The starting design is a 121-residue nanobody (VHH), modelled with all three of its CDR loops against a BON domain-containing protein from an Acidobacteriota bacterium. All structures and binding outcomes here are computed, and none has been measured.

Target sequence: MEAEILSDGRVVLQGEVVRPTTSDDAENRVRRIESVSGVVNEIKVLSLSPRDSELRIALYRAIYDWNSPLFRYAMRAMPPIHIIVENGRVTLKGAVATQLESQLASNAANHVSGIFEVRNELRVDN

Starting binder: QVQLQESGGGLVQAGGSLRLSCTYSGQNMEEHAFGWFRQAPGKERETVATINLVGDFTQYADAVKGRFTISRDNAKDTVYLEMNSLKPEDTAVYYCASNLPWLGSRDYWNWGQGTQVTVSS

Folding the sequences together gives this model.
């Protein structure tokens, strides 16, 4: 989850969680900070349907394939390519080192059966 | 709601073996990565072993490499830590934890209560 402080002292919370209480707790913690004038909570609570679960596993296998250059990212404790699935639509978030890696991730995701759309929101950090 | 429960701890002689189990309660175990952690009195919690969600990549702390093996059996909703050639310095409370690596969270989200392992010389 991420927080952005606005010039008027409001804090914008963003990200994805799987439990509503995680979102509520984050908002409550920030609201208790004396200098915070308000909280704009934009955290999305994901629905964990069995179908979306199957797609996430298939996407993980496709993106972090053993034969892919991206597999080196899977060896990290916190893989940097985040796979957000909602109703067959995929958003790739996070950061990769090169534009080629970003394209490889998108290409892998587009080849998974049952995906209606792939939105690539990866940053390229040089 | 995800819940984790460790079992299999106990007292064992140095050089002996022990198998810890971590029972997962919840939906979609196959989407979770798992880890075993330990904490001895007066020390910080440390990583022992981790296994990714597909089970094709594991990592181990140097101190346990070659002696401990992490595995997962999604059909039984269980993660295991096989501990061989145990030493007194392996004495600790062992915790199972899980996370959702595809979500981008930096920390393990779900923790078990822990099980005591005591290795006598």
């Amino acid at each position: 989850m991420e927080a952005e402080i606005l010039s008027d002292g409001r804090v914008v919370l963003q990200g994805e969680v799987v439990r509503p209480t995680t979102s509520d707790d984050a908002e409550n913690r920030v609201r208790r900070i004396e200098s915070v004038s308000g909280v704009v909570n934009e955290i999305k609570v994901l629905s964990l349907s069995p179908r979306d679960s199957e797609l996430r596993i298939a996407l993980y296998r496709a993106i972090y394939d053993w034969n892919s250059p991206l597999f080196r990212y899977a060896m990290r404790a916190m893989p940097p390519i985040h796979i957000i699935v909602e109703n067959g639509r995929v958003t790739l978030k996070g950061a990769v080192a090169t534009q080629l890696e970003s394209q490889l991730a998108s290409n892998a995701a587009n080849h998974v059966s049952g995906i209606f759309e792939v939105r690539n929101e990866l940053r390229v950090d040089n | 709601q995800v819940q984790l429960q460790e079992s299999g701890g106990g007292l064992v002689q140095a050089g002996g073996s022990l198998r810890l189990s971590c029972t997962y309660s919840g939906q979609n175990m196959e989407e979770h990565a798992f880890g075993w952690f330990r904490q001895a009195p007066g020390k910080e919690r440390e990583t022992v072993a981790t296994i990714n969600l597909v089970g094709d990549f594991t990592q181990y702390a140097d101190a346990v490499k070659g002696r401990f093996t992490i595995s997962r059996d999604n059909a039984k909703d269980t993660v295991y830590l096989e501990m061989n050639s145990l030493k007194p310095e392996d004495t600790a409370v062992y915790y199972c934890a899980s996370n959702l690596p595809w979500l981008g969270s930096r920390d393990y989200w779900n923790w078990g209560q822990g099980t005591q392992v005591t290795v006598s010389s």

Numbering runs sequentially along each chain and follows no antibody scheme. In the binder's CDR1 and CDR2, E30, E31, L53 and V54 lie along a target helix bearing S53, R56, I57, Y60 and R61, while binder F57 rests on target M75. CDR3 reaches target loops around V18 and M78, and its W102 forms a backbone hydrogen bond with target I83. Each variant is made from the best binder so far, called the baseline, and compared with it.

Is there reason to worry about E to Y at position 31 with S to I at position 105?

Result: Yes, binding is predicted to worsen greatly. Binder E31 forms a salt bridge with target R56 and hydrogen bonds to target S53, whereas binder S105 only grazes target M78. Losing the negative charge is a plausible cause, but the variant cannot be placed reliably on the target.

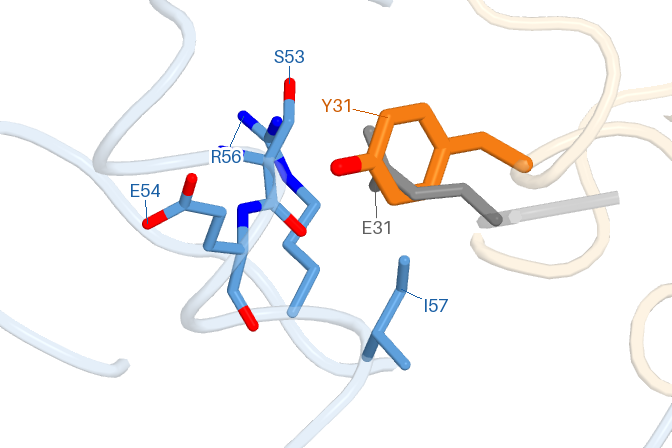
E to Y at position 31, with the old side chain in gray, the new one in orange, and target S53, R56 and I57 in blue. Throughout, dashed lines are the polar contacts of just the one model drawn; only those that persist from model to model count as bonds in the text.

Does P to L at position 101 with L to V at position 103 help or harm binding?

Result: It harms predicted binding badly. Binder P101 rests on target P79, and binder L103 on target E16. No dependable pose emerges, though both positions flank binder W102, so the substitutions may disturb its backbone pairing.

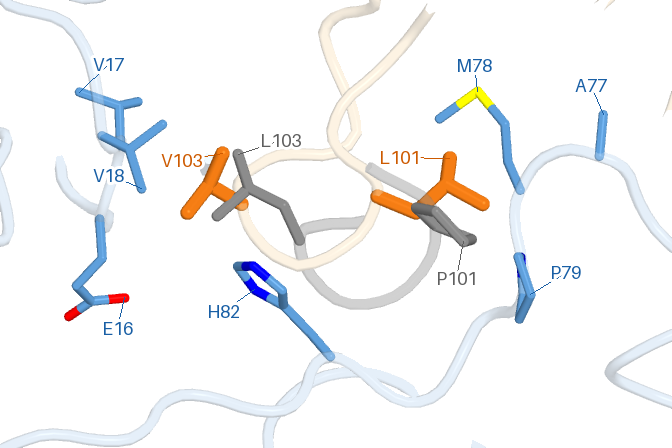
P to L at position 101 and L to V at position 103, near target E16, V18 and P79.

Does F to Y at position 57 with L to V at position 103 strengthen, weaken or preserve binding?

Result: It weakens binding, by this estimate. Tyrosine adds a hydroxyl to the ring lying on target M75, and valine shortens the side chain reaching target E16. With the new pose uncertain, either could be responsible.

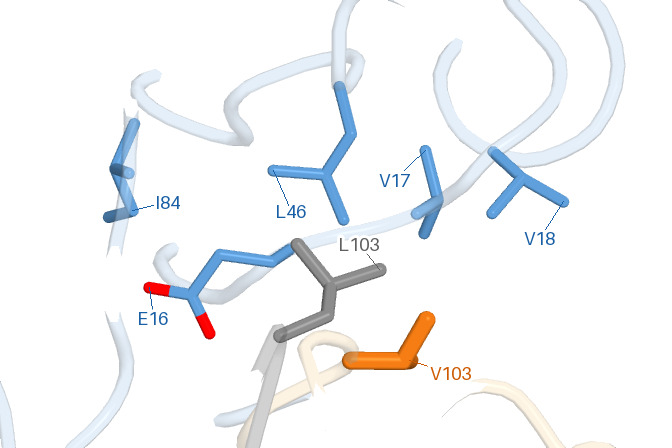
L to V at position 103, near target E16, V17 and V18.

Will the target be bound less tightly after Q to L at position 59 and L to F at position 100?

Result: Yes, far less tightly, as modelled. Binder Q59 only brushes target M75, while binder L100 sits against target V18. A rigid ring may not fit where leucine does, but there is no reliable pose to confirm this.

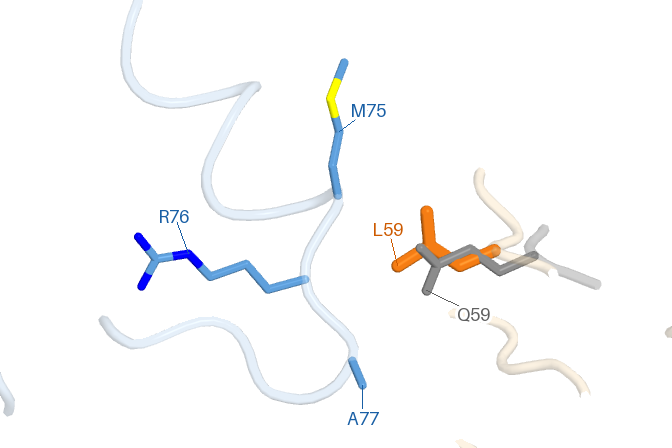
Q to L at position 59, near target M75, R76 and A77.

What happens to binding with L to I at position 53 and S to G at position 105?

Result: It is predicted to go down. Isoleucine branches closer to the backbone and may fit target Y60 less well than leucine, while glycine could loosen CDR3. The variant's placement is too uncertain to test either idea.

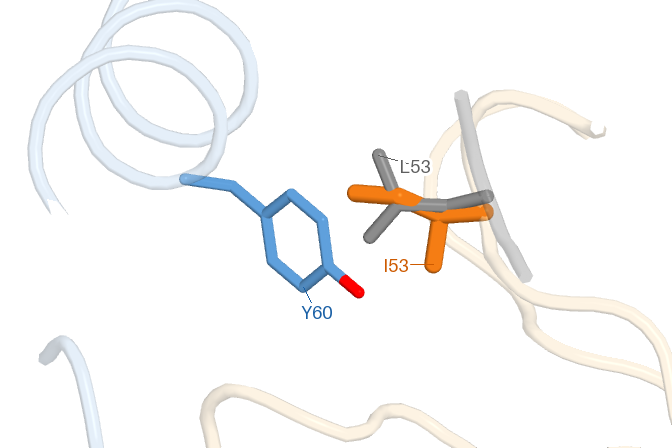
L to I at position 53, beside target Y60.

Is binding at risk from E to F at position 31 with L to F at position 103?

Result: Yes, it is predicted to worsen sharply, and no trustworthy pose is found. An uncharged ring at position 31 again rules out the salt bridge to target R56, and the other ring may crowd the surface near target E16.

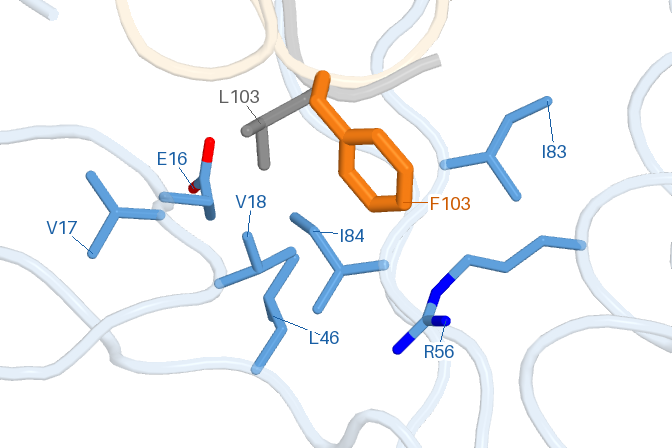
L to F at position 103, near target E16, V18, L46 and I84.

Does D to S at position 56 with N to V at position 99 help or harm?

Result: It harms predicted binding. Binder D56 and N99 only skim target F71 and M78, respectively, and the variant has no reliable pose. The contacts do not explain this loss.

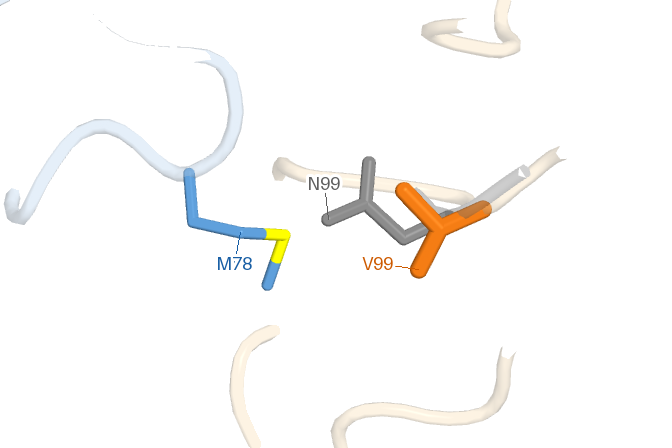
N to V at position 99, beside target M78.

What is the best estimate for N to V at position 99 with Y to E at position 108: stronger, weaker or unchanged binding?

Result: Stronger, by this estimate, and both substitutions enter the baseline. Binder Y108 has no steady contact, but E108 nestles against target V17, V18, R19 and T22. Its carboxylate forms a salt bridge with R19 and hydrogen bonds to T22 and the backbone of V18 and R19. Binder V99 also makes a fuller, nonpolar contact with target M78. Since V99 appears in the preceding loss too, glutamate is the likelier contributor, though neither is tested alone.

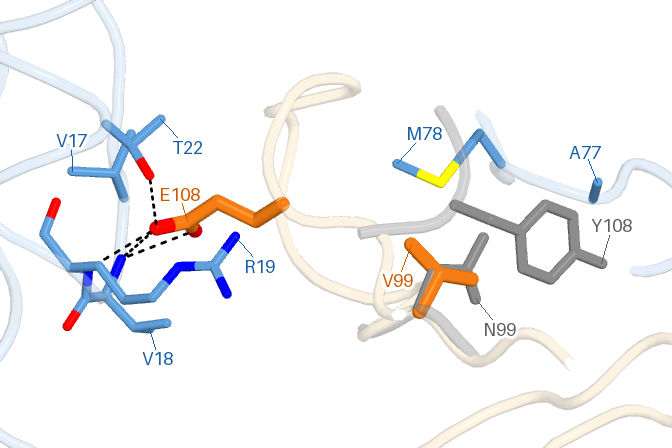
Y to E at position 108 and N to V at position 99, with the old binder laid onto the new pose, near target V18, R19, T22 and M78.

Will the target be held less tightly after E to D at position 31 and S to P at position 105?

Result: Yes, much less tightly, according to the prediction. Aspartate keeps the charge but may be too short to reach target S53 and R56, and proline could distort CDR3. No credible pose is available to separate these explanations.

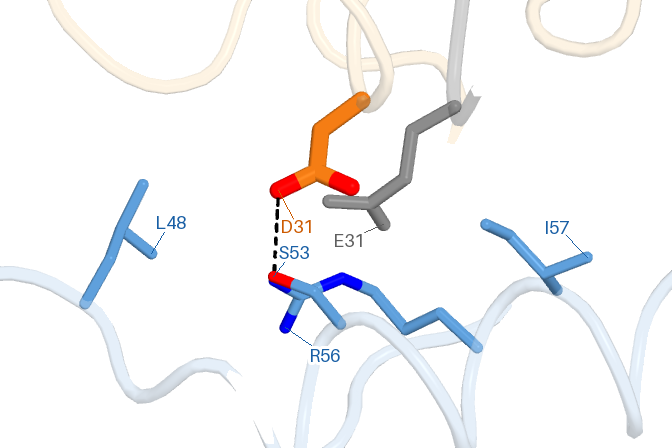
E to D at position 31, near target S53, R56 and I57.

How does binding respond to V to L at position 54 with R to E at position 106?

Result: It is predicted to go up, and both substitutions are carried forward. Binder L54 lies against target Y60 and R61 just as valine does, and position 106 still only grazes target M78. Leucine may fill the space better, but the unchanged contacts leave the gain unexplained.

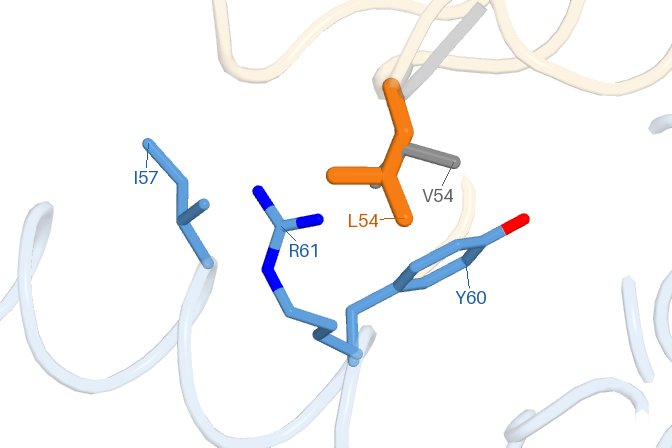
V to L at position 54, near target I57, Y60 and R61.

Should V to R at position 99 with E to Y at position 108 be a concern?

Result: Yes, binding is predicted to worsen greatly. Binder R99 still meets target M78, but Y108 gives up the glutamate's salt bridge and hydrogen bonds and merely brushes target V18. Binder W102 also loses its packing against target I83. New contacts from binder positions 105 to 107 apparently do not compensate.

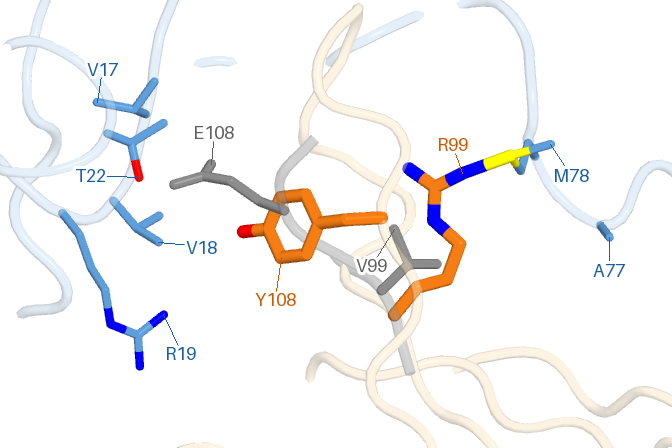
E to Y at position 108 and V to R at position 99, near target V18, R19, T22 and M78.

Is P to A at position 101 with E to I at position 108 helpful or harmful?

Result: Very harmful to predicted binding. Binder P101 fits against target Y60 and P79, whereas alanine makes only glancing contacts. Binder I108 scarcely reaches target R19, and its side chain cannot form hydrogen bonds. Both losses may matter.

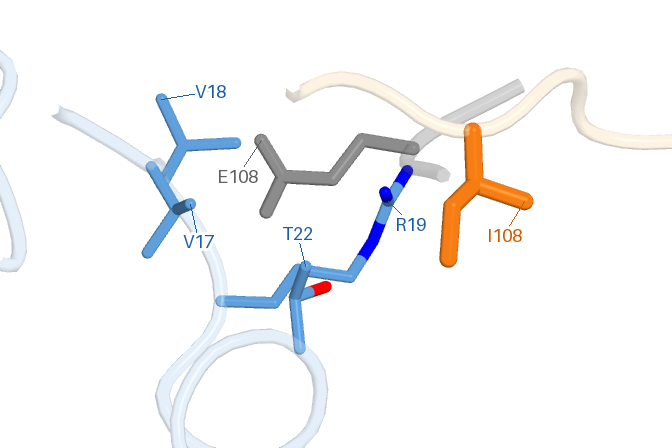
E to I at position 108, near target V17, V18, R19 and T22.

Is binding strengthened, weakened or preserved by F to L at position 57 with L to V at position 103?

Result: Greatly weakened, by this estimate. Binder L57 keeps contact with target F71 and M75 and adds A74, but binder V103 hardly reaches target E16, V17 and V18. The backbone bond between binder W102 and target I83 also disappears. Valine at position 103 has now lost with different partners, which suggests that leucine's reach helps seat CDR3.

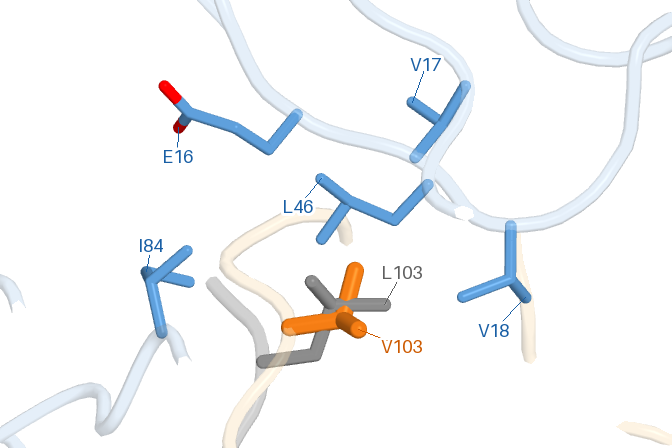
L to V at position 103, near target E16, V17 and V18.

Will the target be bound less tightly after A to N at position 33 and F to V at position 57?

Result: No, it is predicted to be bound more tightly, and this variant becomes the baseline. Where alanine has no steady contact, binder N33 hydrogen bonds to the backbone of target A77. Binder V57 meets target F71, A74 and M75, so this nonpolar patch seems not to need a ring. Binder N52 gains a hydrogen bond to target Y60, while binder Q59 loses one to target M75. The credit belongs to the pair.

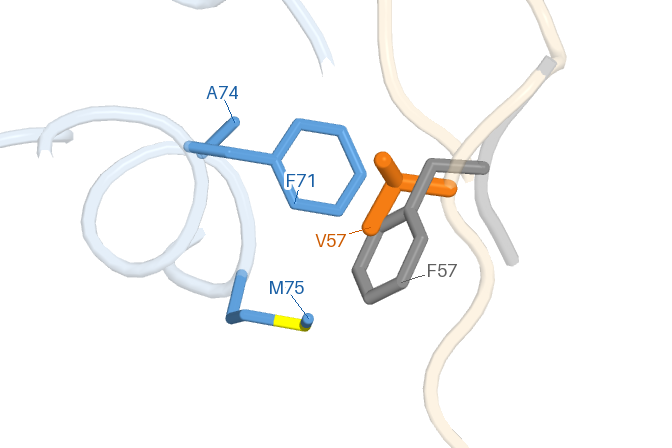
F to V at position 57, near target F71, A74 and M75.

What happens to binding with L to S at position 54 and E to T at position 108?

Result: It is predicted to fall steeply. Small, polar binder S54 keeps little contact with target Y60 and R61. Binder T108 touches target V18 but makes none of the glutamate's polar bonds. Neighbouring binder D107 picks up hydrogen bonds to that target loop's backbone, apparently without making up the difference.

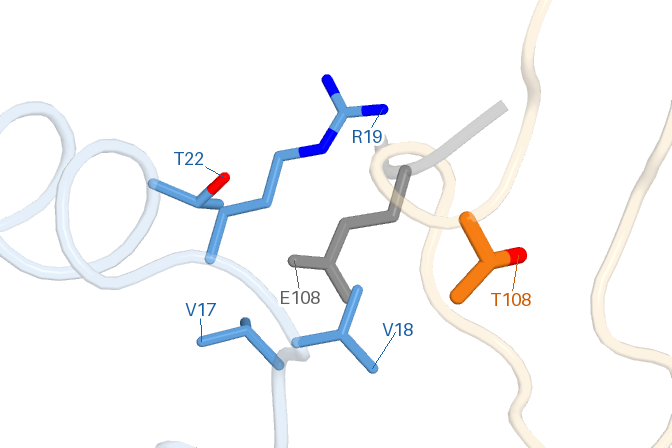
E to T at position 108, near target V17, V18, R19 and T22.

Is there reason to worry about V to S at position 57 with E to Y at position 108?

Result: Yes, predicted binding is far worse. Binder S57 gains a hydrogen bond to the backbone of target A74 but no longer rests on target M75. Binder Y108 lies only against target V17, and binder N110 loses its hydrogen bond to target R19. The lost bonds around R19 probably outweigh the new one.

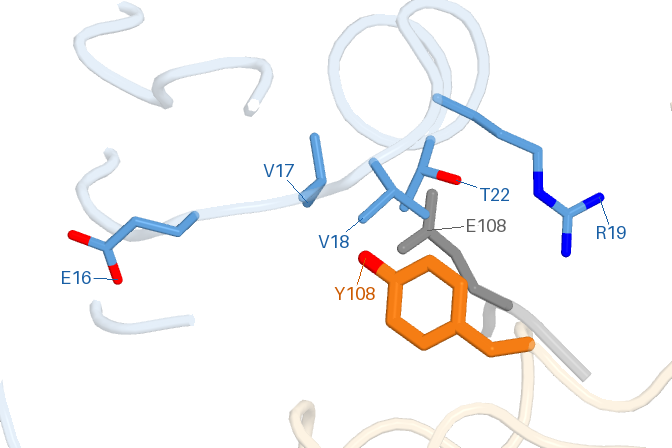
E to Y at position 108, near target V17, V18, R19 and T22.

Does L to I at position 103 with E to F at position 108 help or harm?

Result: It harms predicted binding. Binder I103 makes only light contacts where leucine sits against target E16, V17 and V18, suggesting that shape matters as well as size. Binder F108 lies on target V17 and T22 but offers no charge to pair with target R19.

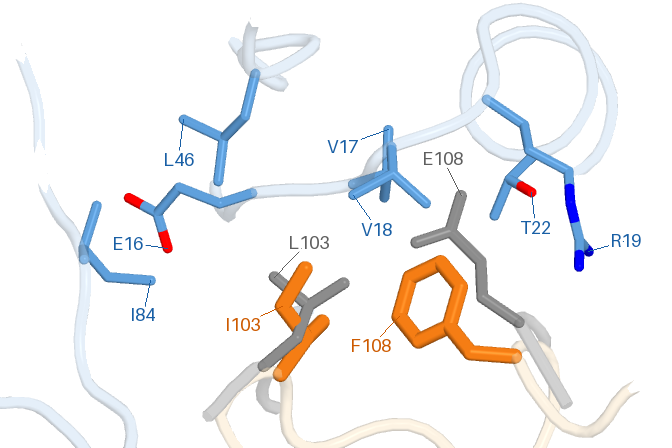
E to F at position 108 and L to I at position 103, near target E16, V17, R19 and T22.

Does L to V at position 54 with E to Y at position 108 strengthen, weaken or preserve binding?

Result: It weakens binding, by this estimate. Both substitutions restore starting residues. Binder V54 still meets target Y60 and R61. Binder Y108 touches target V17 and T22 and hydrogen bonds to the backbone of target E16, which seems a poor exchange for the glutamate's network.

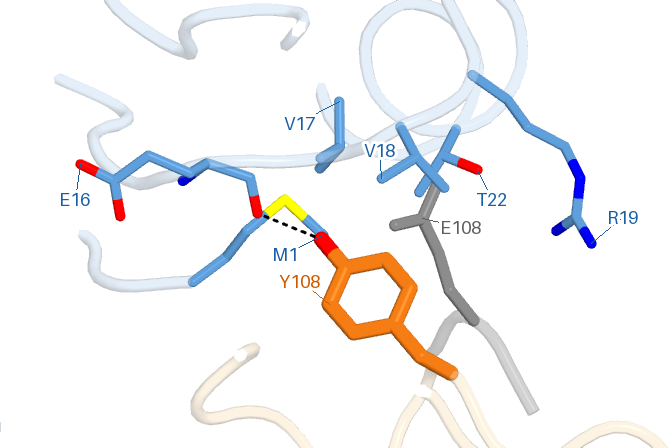
E to Y at position 108, near target E16, V17, R19 and T22.

The best design overall carries A to N at position 33, V to L at position 54, F to V at position 57, N to V at position 99, R to E at position 106 and Y to E at position 108. Its interface is modelled with confidence, and it is predicted to bind far better than the starting design.

Final binder: QVQLQESGGGLVQAGGSLRLSCTYSGQNMEEHNFGWFRQAPGKERETVATINLLGDVTQYADAVKGRFTISRDNAKDTVYLEMNSLKPEDTAVYYCASVLPWLGSEDEWNWGQGTQVTVSS

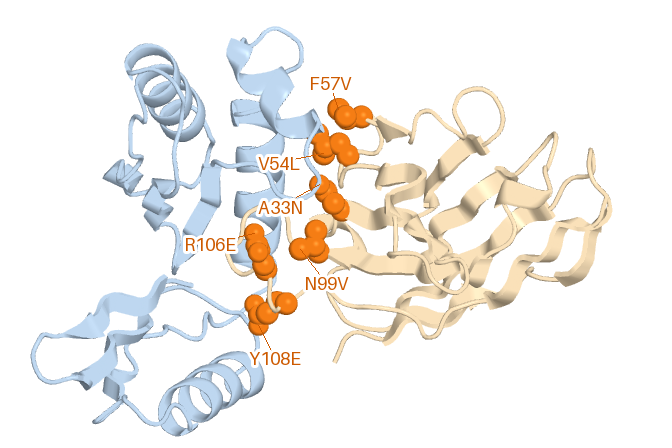
The whole final complex, with the target in pale blue, the binder in pale orange and side chains that differ from the start as orange spheres.

Because substitutions come in pairs, the preferences at single positions are inferences. The predictions favor glutamate at binder position 108, where it engages target R19, T22 and the nearby backbone, and at position 31, where it pairs with target R56 and S53. In CDR3 they favor keeping binder W102 bonded to the target strand at I83, supported by binder L100, P101 and L103.

They also favor aliphatic side chains on the target's nonpolar surfaces: leucines at binder positions 53 and 54 against target Y60, valine at 57 against target F71, A74 and M75, and valine at 99 against target M78. Binder N33 supplies a hydrogen bond to the backbone of target A77, while the role of binder E106 is less clear. The predictions argue against aromatic or shorter residues at position 31, uncharged residues at 108, valine, isoleucine or phenylalanine at 103, serine at 54 or 57, and replacing the proline at 101.